Designing a minibinder against a bacterial carrier domain-containing protein

The target was a bacterial carrier domain-containing protein, or possibly one domain of it, with the sequence: MQDRIQDIIIHSLKELNEELEKVELENPTIETRLYGVDGVLDSLALVTLITDLEEKISEEFGKNITLADERAMSQRRSPFRDVKSLVEYIEILLKEENDE

The starting minibinder had the sequence: SNWLKDLLESKLEKIKKANNKEFKEIAKESYNILTEIVKEGFGLSKEIIDELKKLVGLLKEAIEVKGDEKKLKYLKRIAEKLIIFIIALIKAEN

Modelled complex:
């Protein structure tokens, strides 16, 4: 599950980088910083990424998730800090959708 | 409660329920209002003003879309998320 999520995130970051043209996003990894301190995305780039990911994750796993909500914004450690954190958060959301 | 938060929450509710044609109408109205807020400042923090400028730019892009329904739907979804982000920022400052 996590490898599939990671691949989707990396692909979306490369697509986003066609506009951003950031060296840090040419070859993203699990450790790539996204938003916040040392992050390469501003708020608009972040919400653009989130919009793309919600669509792609729904297509891949057949489940609707919401990344941009009060829950995500209120966490002490942001799920948007780096690729690893985002993978882990998306996996949690997908498991919750299964359990209902 | 913060008047800007209430305004943005109202716009978010309308945008969520809107089809593309309705979103474009809401974008025009919101662009005019938010542009004035950015110009006047109203004692808002620099961080909030900077985020409002990003939203204004996004709404302008949406207003200018012609015939590309897929792009307009995409911009609508981005606008919703940016508004949610700004609301969260306002709450964090209070």
């Amino acid at each position: 599950m996590q490898d599939r999520i990671q691949d989707i995130i990396i692909h979306s970051l490369k697509e986003l980088n066609e506009e951003l043209e950031k060296v840090e996003l040419e070859n993203p990894t699990i450790e790539t910083r996204l938003y916040g301190v040392d992050g390469v995305l501003d708020s608009l780039a972040l919400v653009t990424l989130i919009t793309d990911l919600e669509e792609k994750i729904s297509e891949e796993f057949g489940k609707n998730i919401t990344l941009a909500d009060e829950r995500a914004m209120s966490q002490r450690r942001s799920p948007f800090r780096d690729v690893k954190s985002l993978v882990e958060y998306i996996e949690i959301l997908l498991k919750e959708e299964n359990d209902e | 409660s913060n008047w800007l938060k209430d305004l943005l929450e109202s716009k978010l509710e309308k945008i969520k329920k809107a089809n593309n044609k309705e979103f474009k109408e809401i974008a025009k109205e919101s662009y005019n209002i938010l542009t004035e807020i950015v110009k006047e400042g109203f004692g808002l923090s620099k961080e909030i003003i900077d985020e409002l400028k990003k939203l204004v730019g996004l709404l302008k892009e949406a207003i200018e879309v012609k015939g590309d329904e897929k792009k307009l739907k995409y911009l609508k979804r981005i606008a919703e998320k940016l508004i949610i982000f700004i609301i969260a920022l306002i709450k964090a400052e209070n």

All structures and outcomes here are computed predictions, and none has been tested by experiment.

The first design made the substitution Phe85Pro in the binder's fourth helix, where the phenylalanine rested against the target's Tyr35, Ser43 and Met73. This was predicted to impair binding severely, and the starting design remained the incumbent. No reliable arrangement of the complex emerged. Proline lacks the backbone NH that a helix needs, so it probably distorted the helix as well as removing a large hydrophobic surface.

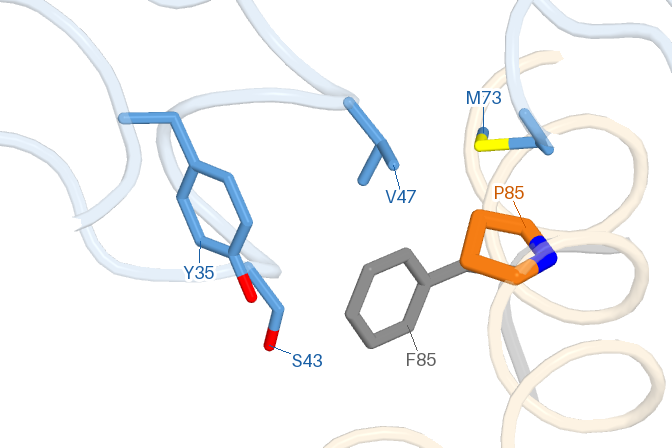
Phe85Pro laid onto the earlier design's pose, with the old side chain in gray, the new one in orange and target Tyr35, Ser43, Val47 and Met73 in blue. These views use one predicted model apiece and draw its polar contacts as dashes; a bond that most other predictions lack is treated as absent in the text.

Lys81Thr, on the same helix, replaced a lysine that lay against target Val47, Ile50, Thr51 and Ala68 and formed a salt bridge with target Glu54. It was predicted to improve binding, and this design became the incumbent. Threonine kept the contacts with Val47, Ile50 and Ala68 and hydrogen-bonded to Thr51. Binder Leu82 now reached Val47, and binder Ile84 reached target Ala68 and Asp69. The shorter side chain may have let the helix settle closer, outweighing the loss of both its own salt bridge and that between binder Lys54 and target Asp42.

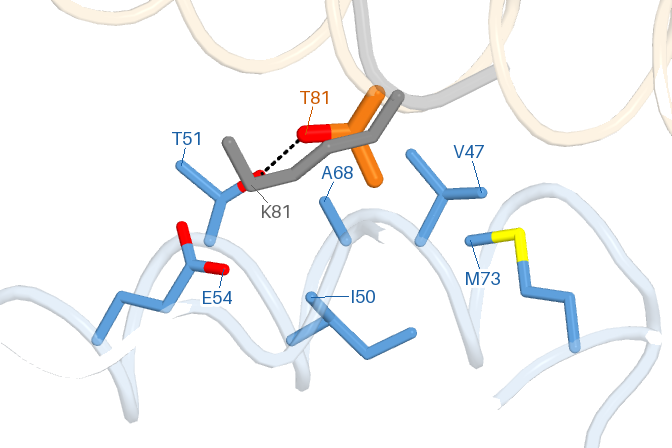
Lys81Thr with target Val47, Ile50, Thr51, Glu54, Ala68 and Met73.

Glu40Lys reversed a charge in the binder's second helix, at a residue with no consistent target contact. The prediction was that it would impair binding. Lysine made no lasting contact either, so the contacts do not explain this result.

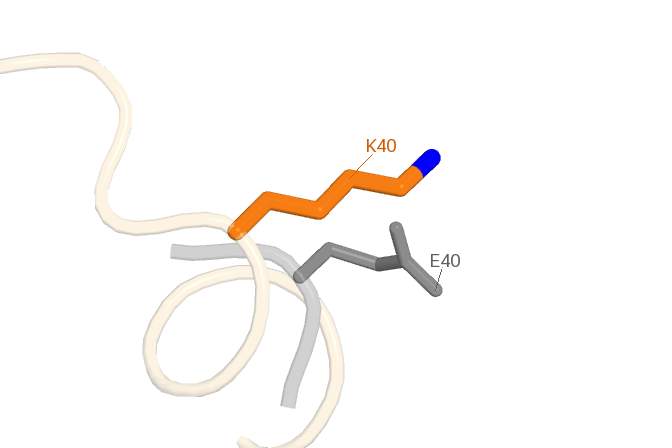
Glu40Lys, with no target residue near enough to be drawn.

In the binder's third helix, Glu51His changed a residue that hydrogen-bonded to target Ser43. Binding was predicted to be greatly impaired. Histidine still made a hydrogen bond to Ser43 and also leaned against it, so that bond alone was evidently not enough. Glutamate's charge or flexible reach may have mattered.

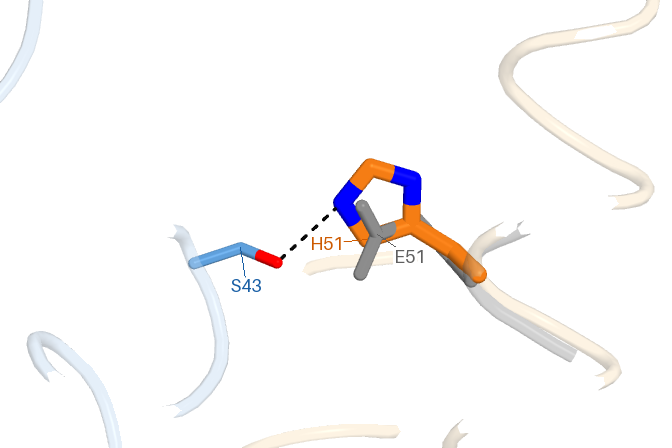
Glu51His beside target Ser43.

Thr81Pro altered the incumbent's threonine, which touched target Val47, Ile50 and Ala68 and hydrogen-bonded to Thr51. The change was predicted to impair binding. Proline retained only Val47 and Ala68, while binder Arg77 lost a salt bridge to target Glu54 and binder Leu82 lost Val47. A compact side chain apparently helped here only if it also suited the helix, and proline had no hydroxyl to offer Thr51.

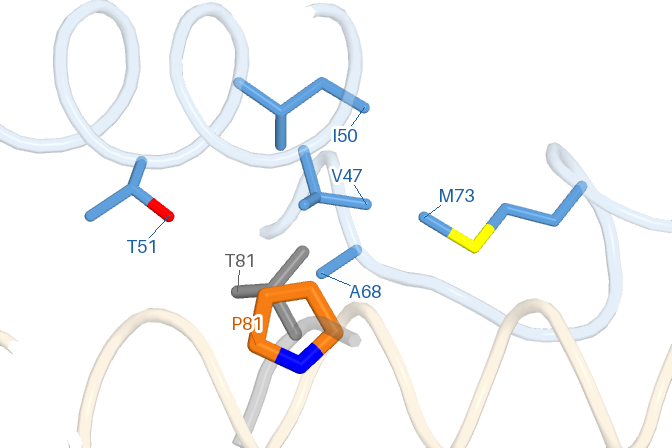
Thr81Pro with target Val47, Ile50, Thr51, Ala68 and Met73.

Glu51Asp shortened the binder's hydrogen-bond partner for target Ser43 while keeping its charge. This was predicted to impair binding. The hydrogen bond survived, but other contacts shifted: binder Lys54 and Phe85 gained target Asp42 and Leu46, respectively, while binder Thr81 and Lys91 lost target Ile50 and Glu70. A shorter reach may have pulled the binder into a less favorable position. Together with the histidine result, this suggested that both length and charge counted.

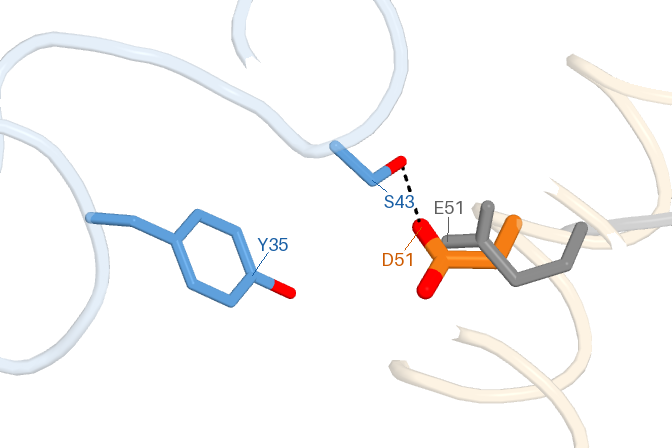
Glu51Asp near target Tyr35 and Ser43.

Leu82Arg, in the binder's fourth helix, exchanged a leucine that sat against target Val47. It was predicted to impair binding drastically, and the complex could no longer be modelled with confidence. The likely reason was the cost of burying a charged group against a nonpolar surface.

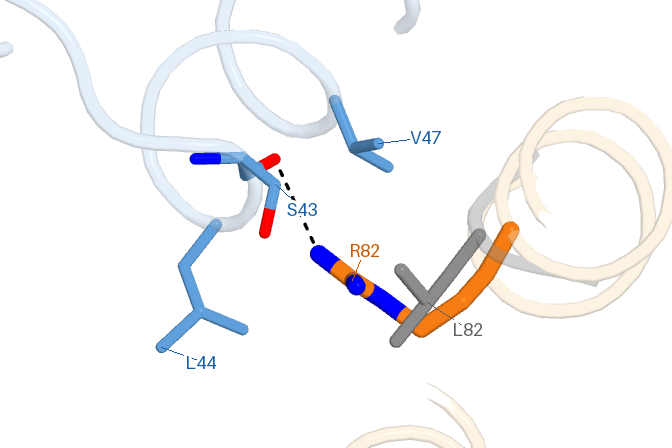
Leu82Arg with target Ser43, Leu44 and Val47.

Phe85Met swapped the aromatic ring that met target Tyr35, Ser43 and Met73 for a flexible hydrophobic chain. Impaired binding was predicted. Methionine kept those neighbors and added Leu46 and Val47, although binder Lys91 lost contact with target Glu70. Touching more residues did not mean a better fit, and a flat, rigid ring probably filled this site better.

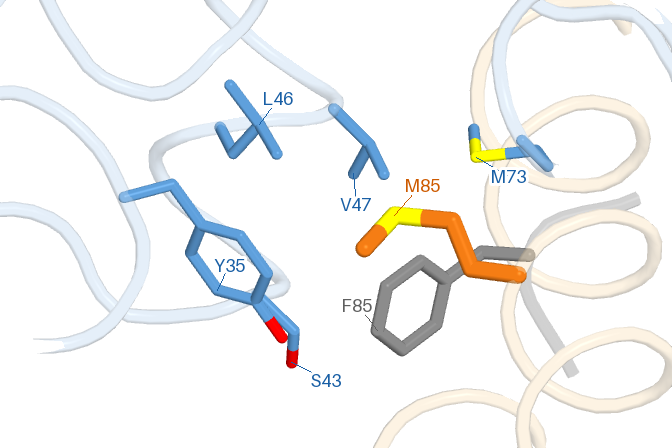
Phe85Met among target Tyr35, Ser43, Leu46, Val47 and Met73.

Arg77Ile replaced an arginine in the binder's fourth helix that formed a salt bridge with target Glu54. The design was predicted to impair binding sharply. Isoleucine lay against target Thr51, and binder Ile78 gained target Thr48, but the salt bridge was gone and binder Thr81 lost Ile50. Nonpolar contact seemed a poor exchange for a positive charge near the target's Glu54 and Glu55.

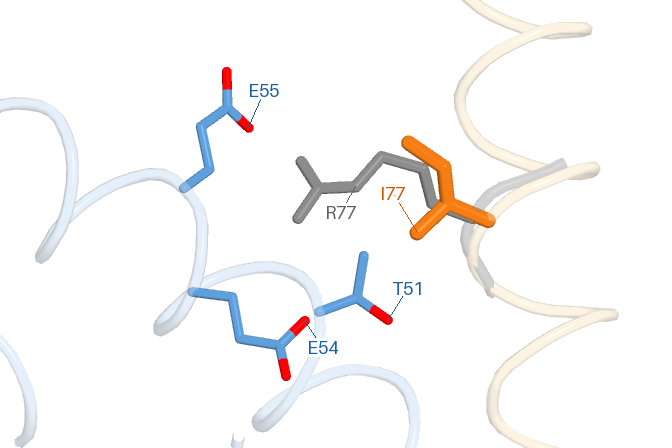
Arg77Ile with target Thr51, Glu54 and Glu55.

One turn earlier in that helix, Tyr74Arg changed a tyrosine that rested on target Thr51. This was predicted to improve binding, and the design, carrying Lys81Thr/Tyr74Arg, became the incumbent. Arginine only grazed target Thr48 and Asp52, and binder Ile84 lost target Asp69, so direct contacts did not explain the gain. A positive charge may simply have suited this acidic part of the target.

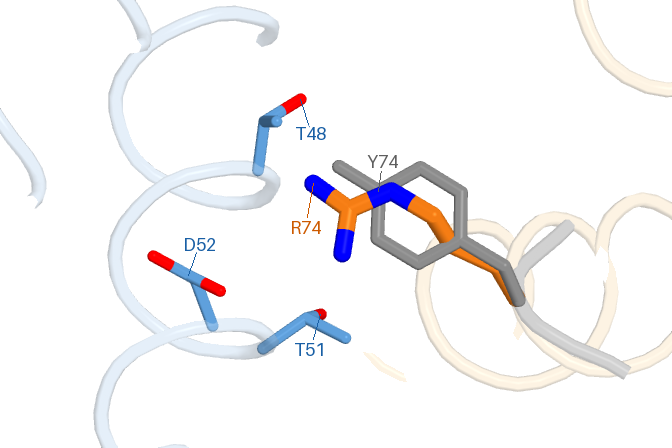
Tyr74Arg near target Thr48, Thr51 and Asp52.

Phe85His put a smaller, polar ring where phenylalanine contacted target Tyr35, Ser43 and Met73. It was predicted to impair binding. Histidine kept the same neighbors and added a hydrogen bond to Tyr35, which probably did not repay the loss of hydrophobic surface. Along with methionine and proline, it pointed to a preference for a large, nonpolar ring.

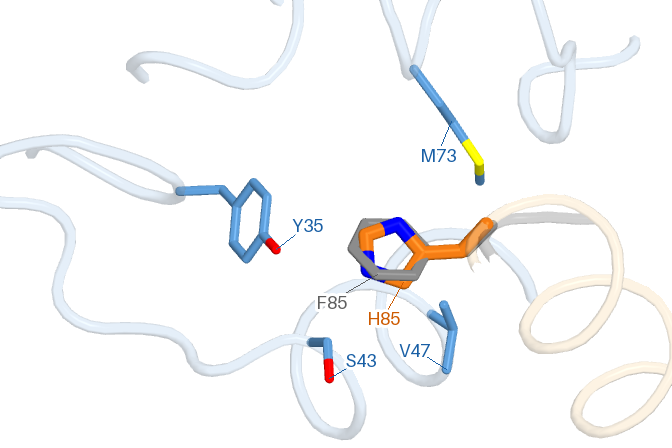
Phe85His with target Tyr35, Ser43, Val47 and Met73.

Near the end of the binder's fourth helix, Lys91Arg changed a lysine that lay against target Glu70 and formed a salt bridge with it. Predicted binding was essentially unchanged, and the incumbent stayed. Arginine reproduced both interactions, as might be expected of another long, positive side chain.

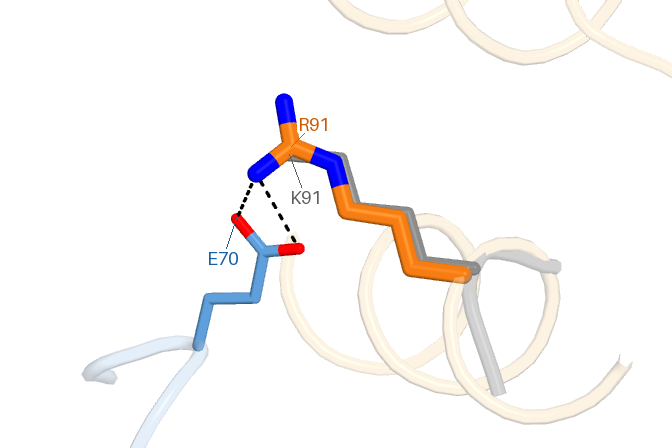
Lys91Arg beside target Glu70.

Arg77Lys kept the charge of a binder residue that, in the current incumbent, leaned on target Thr51. The substitution was predicted to leave binding about the same and was not kept. Lysine merely brushed Thr51 yet was tolerated where isoleucine was not, suggesting that charge mattered more than close packing here.

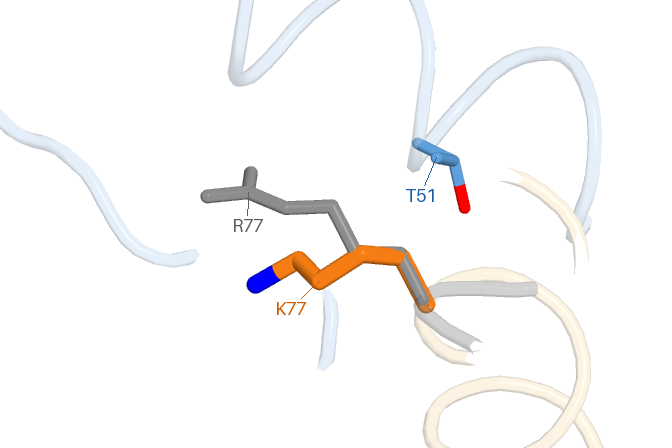
Arg77Lys beside target Thr51.

Leu82Phe enlarged the binder's hydrophobic contact with target Val47. It made no appreciable difference to predicted binding, so leucine stayed. The ring extended to target Ser43 and Leu44, and binder Phe85 gained Val47, while binder Ile84 lost target Glu70. Given the arginine result, this position seemed to need nonpolar character, with some freedom in size.

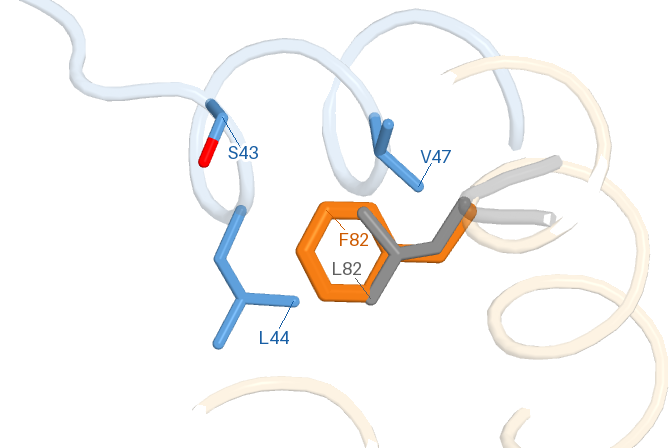
Leu82Phe with target Ser43, Leu44 and Val47.

Lys91Glu reversed the charge of the binder lysine paired with target Glu70. Binding was predicted to be roughly unaffected, and the incumbent was retained. The salt bridge gave way to like charges sitting close together, with no evident penalty. This pairing probably contributed little, as is common for exposed salt bridges at an interface's edge.

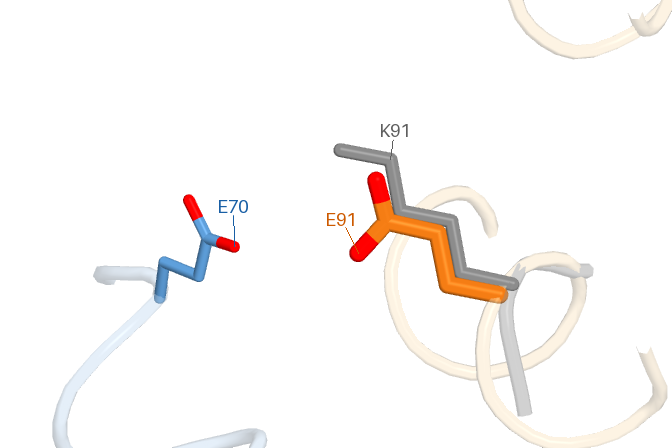
Lys91Glu beside target Glu70.

Ile78Met, in the binder's fourth helix, replaced a branched side chain that touched target Thr48 and Thr51. The substitution was predicted to improve binding and was carried into a new incumbent. Methionine kept both threonines and also reached Val47. Binder Arg77 gained a hydrogen bond to the backbone of target Ala68, binder Ile84 traded target Glu70 for Asp69, and binder Phe85 traded target Ser43 for Leu46. The longer, more flexible chain probably fitted the target's helix better and let its neighbors adjust.

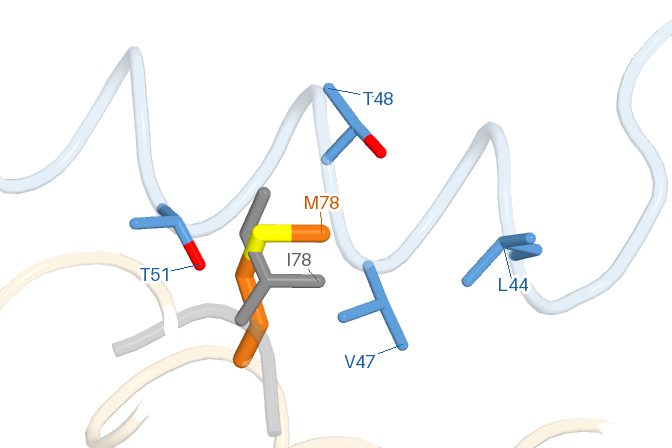
Ile78Met with target Leu44, Val47, Thr48 and Thr51.

Arg77Glu reversed the charge of a binder residue that now touched target Thr51, formed a salt bridge with Glu54 and hydrogen-bonded to the Ala68 backbone. This was predicted to impair binding heavily. Glutamate kept only a faint contact with Thr51 and was probably repelled by Glu54. The isoleucine, lysine and glutamate results all fitted a need for positive charge.

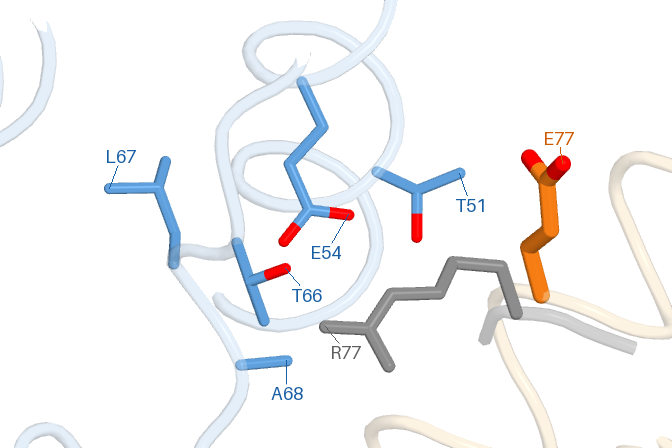
Arg77Glu with target Thr51, Glu54, Thr66, Leu67 and Ala68.

Leu58Asp, in the binder's third helix, replaced a leucine that lay against target Leu44. The prediction was for strongly impaired binding. Aspartate made no persistent target contact, and binder Met78 lost target Thr48. A short, charged side chain probably left Leu44 without a nonpolar partner and may also have disturbed the binder's own packing.

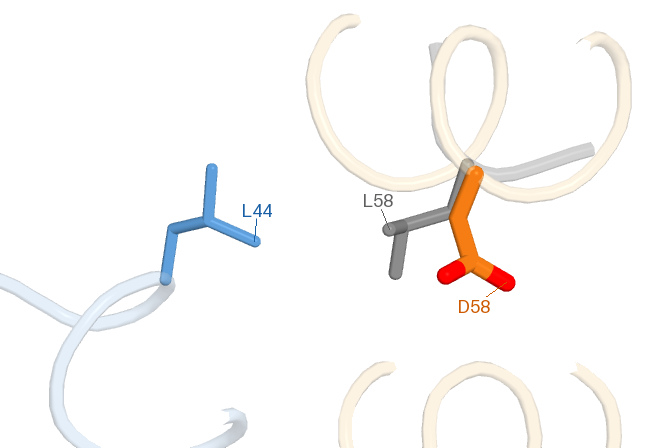
Leu58Asp near target Leu44.

The best design overall carried Tyr74Arg/Ile78Met/Lys81Thr and was predicted to improve binding greatly over the start. Its interface was modelled with confidence and included a salt bridge from binder Arg74 to target Glu55. Its sequence was: SNWLKDLLESKLEKIKKANNKEFKEIAKESYNILTEIVKEGFGLSKEIIDELKKLVGLLKEAIEVKGDEKKLKRLKRMAETLIIFIIALIKAEN

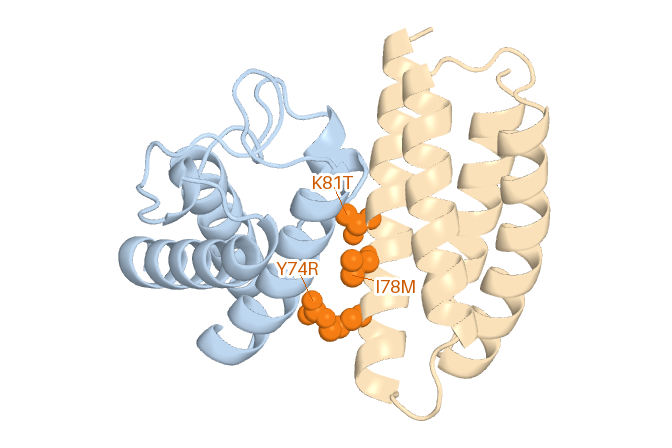
The final complex, with the target in pale blue, the binder in pale orange and the side chains that differ from the start as orange spheres.

The predictions favored a hydrophobic center, supplied mainly by the binder's fourth helix. Phenylalanine was preferred at binder position 85, ending up against target Tyr35, Leu46, Ile50, Met73 and Phe80. Around target Val47, the favored residues were methionine at binder position 78, a compact threonine at 81 and leucine or phenylalanine at 82. Binder Leu58 covered target Leu44, while binder Ile84 and Ala88, neither of which was varied, met target Met73.

Around that center, the predictions favored arginine at binder position 74 and arginine or lysine at 77, facing the target's Glu54 and Glu55. Target Ser43 was best served by glutamate at binder position 51, alongside a hydrogen bond from binder Lys54. Binder position 91 tolerated either charge, whereas Glu40 was better left alone despite lying outside the interface. The predictions disfavored proline in the binding helix, charged residues at 58 or 82, loss of the positive charge at 77, and a flexible or polar replacement for the ring at 85.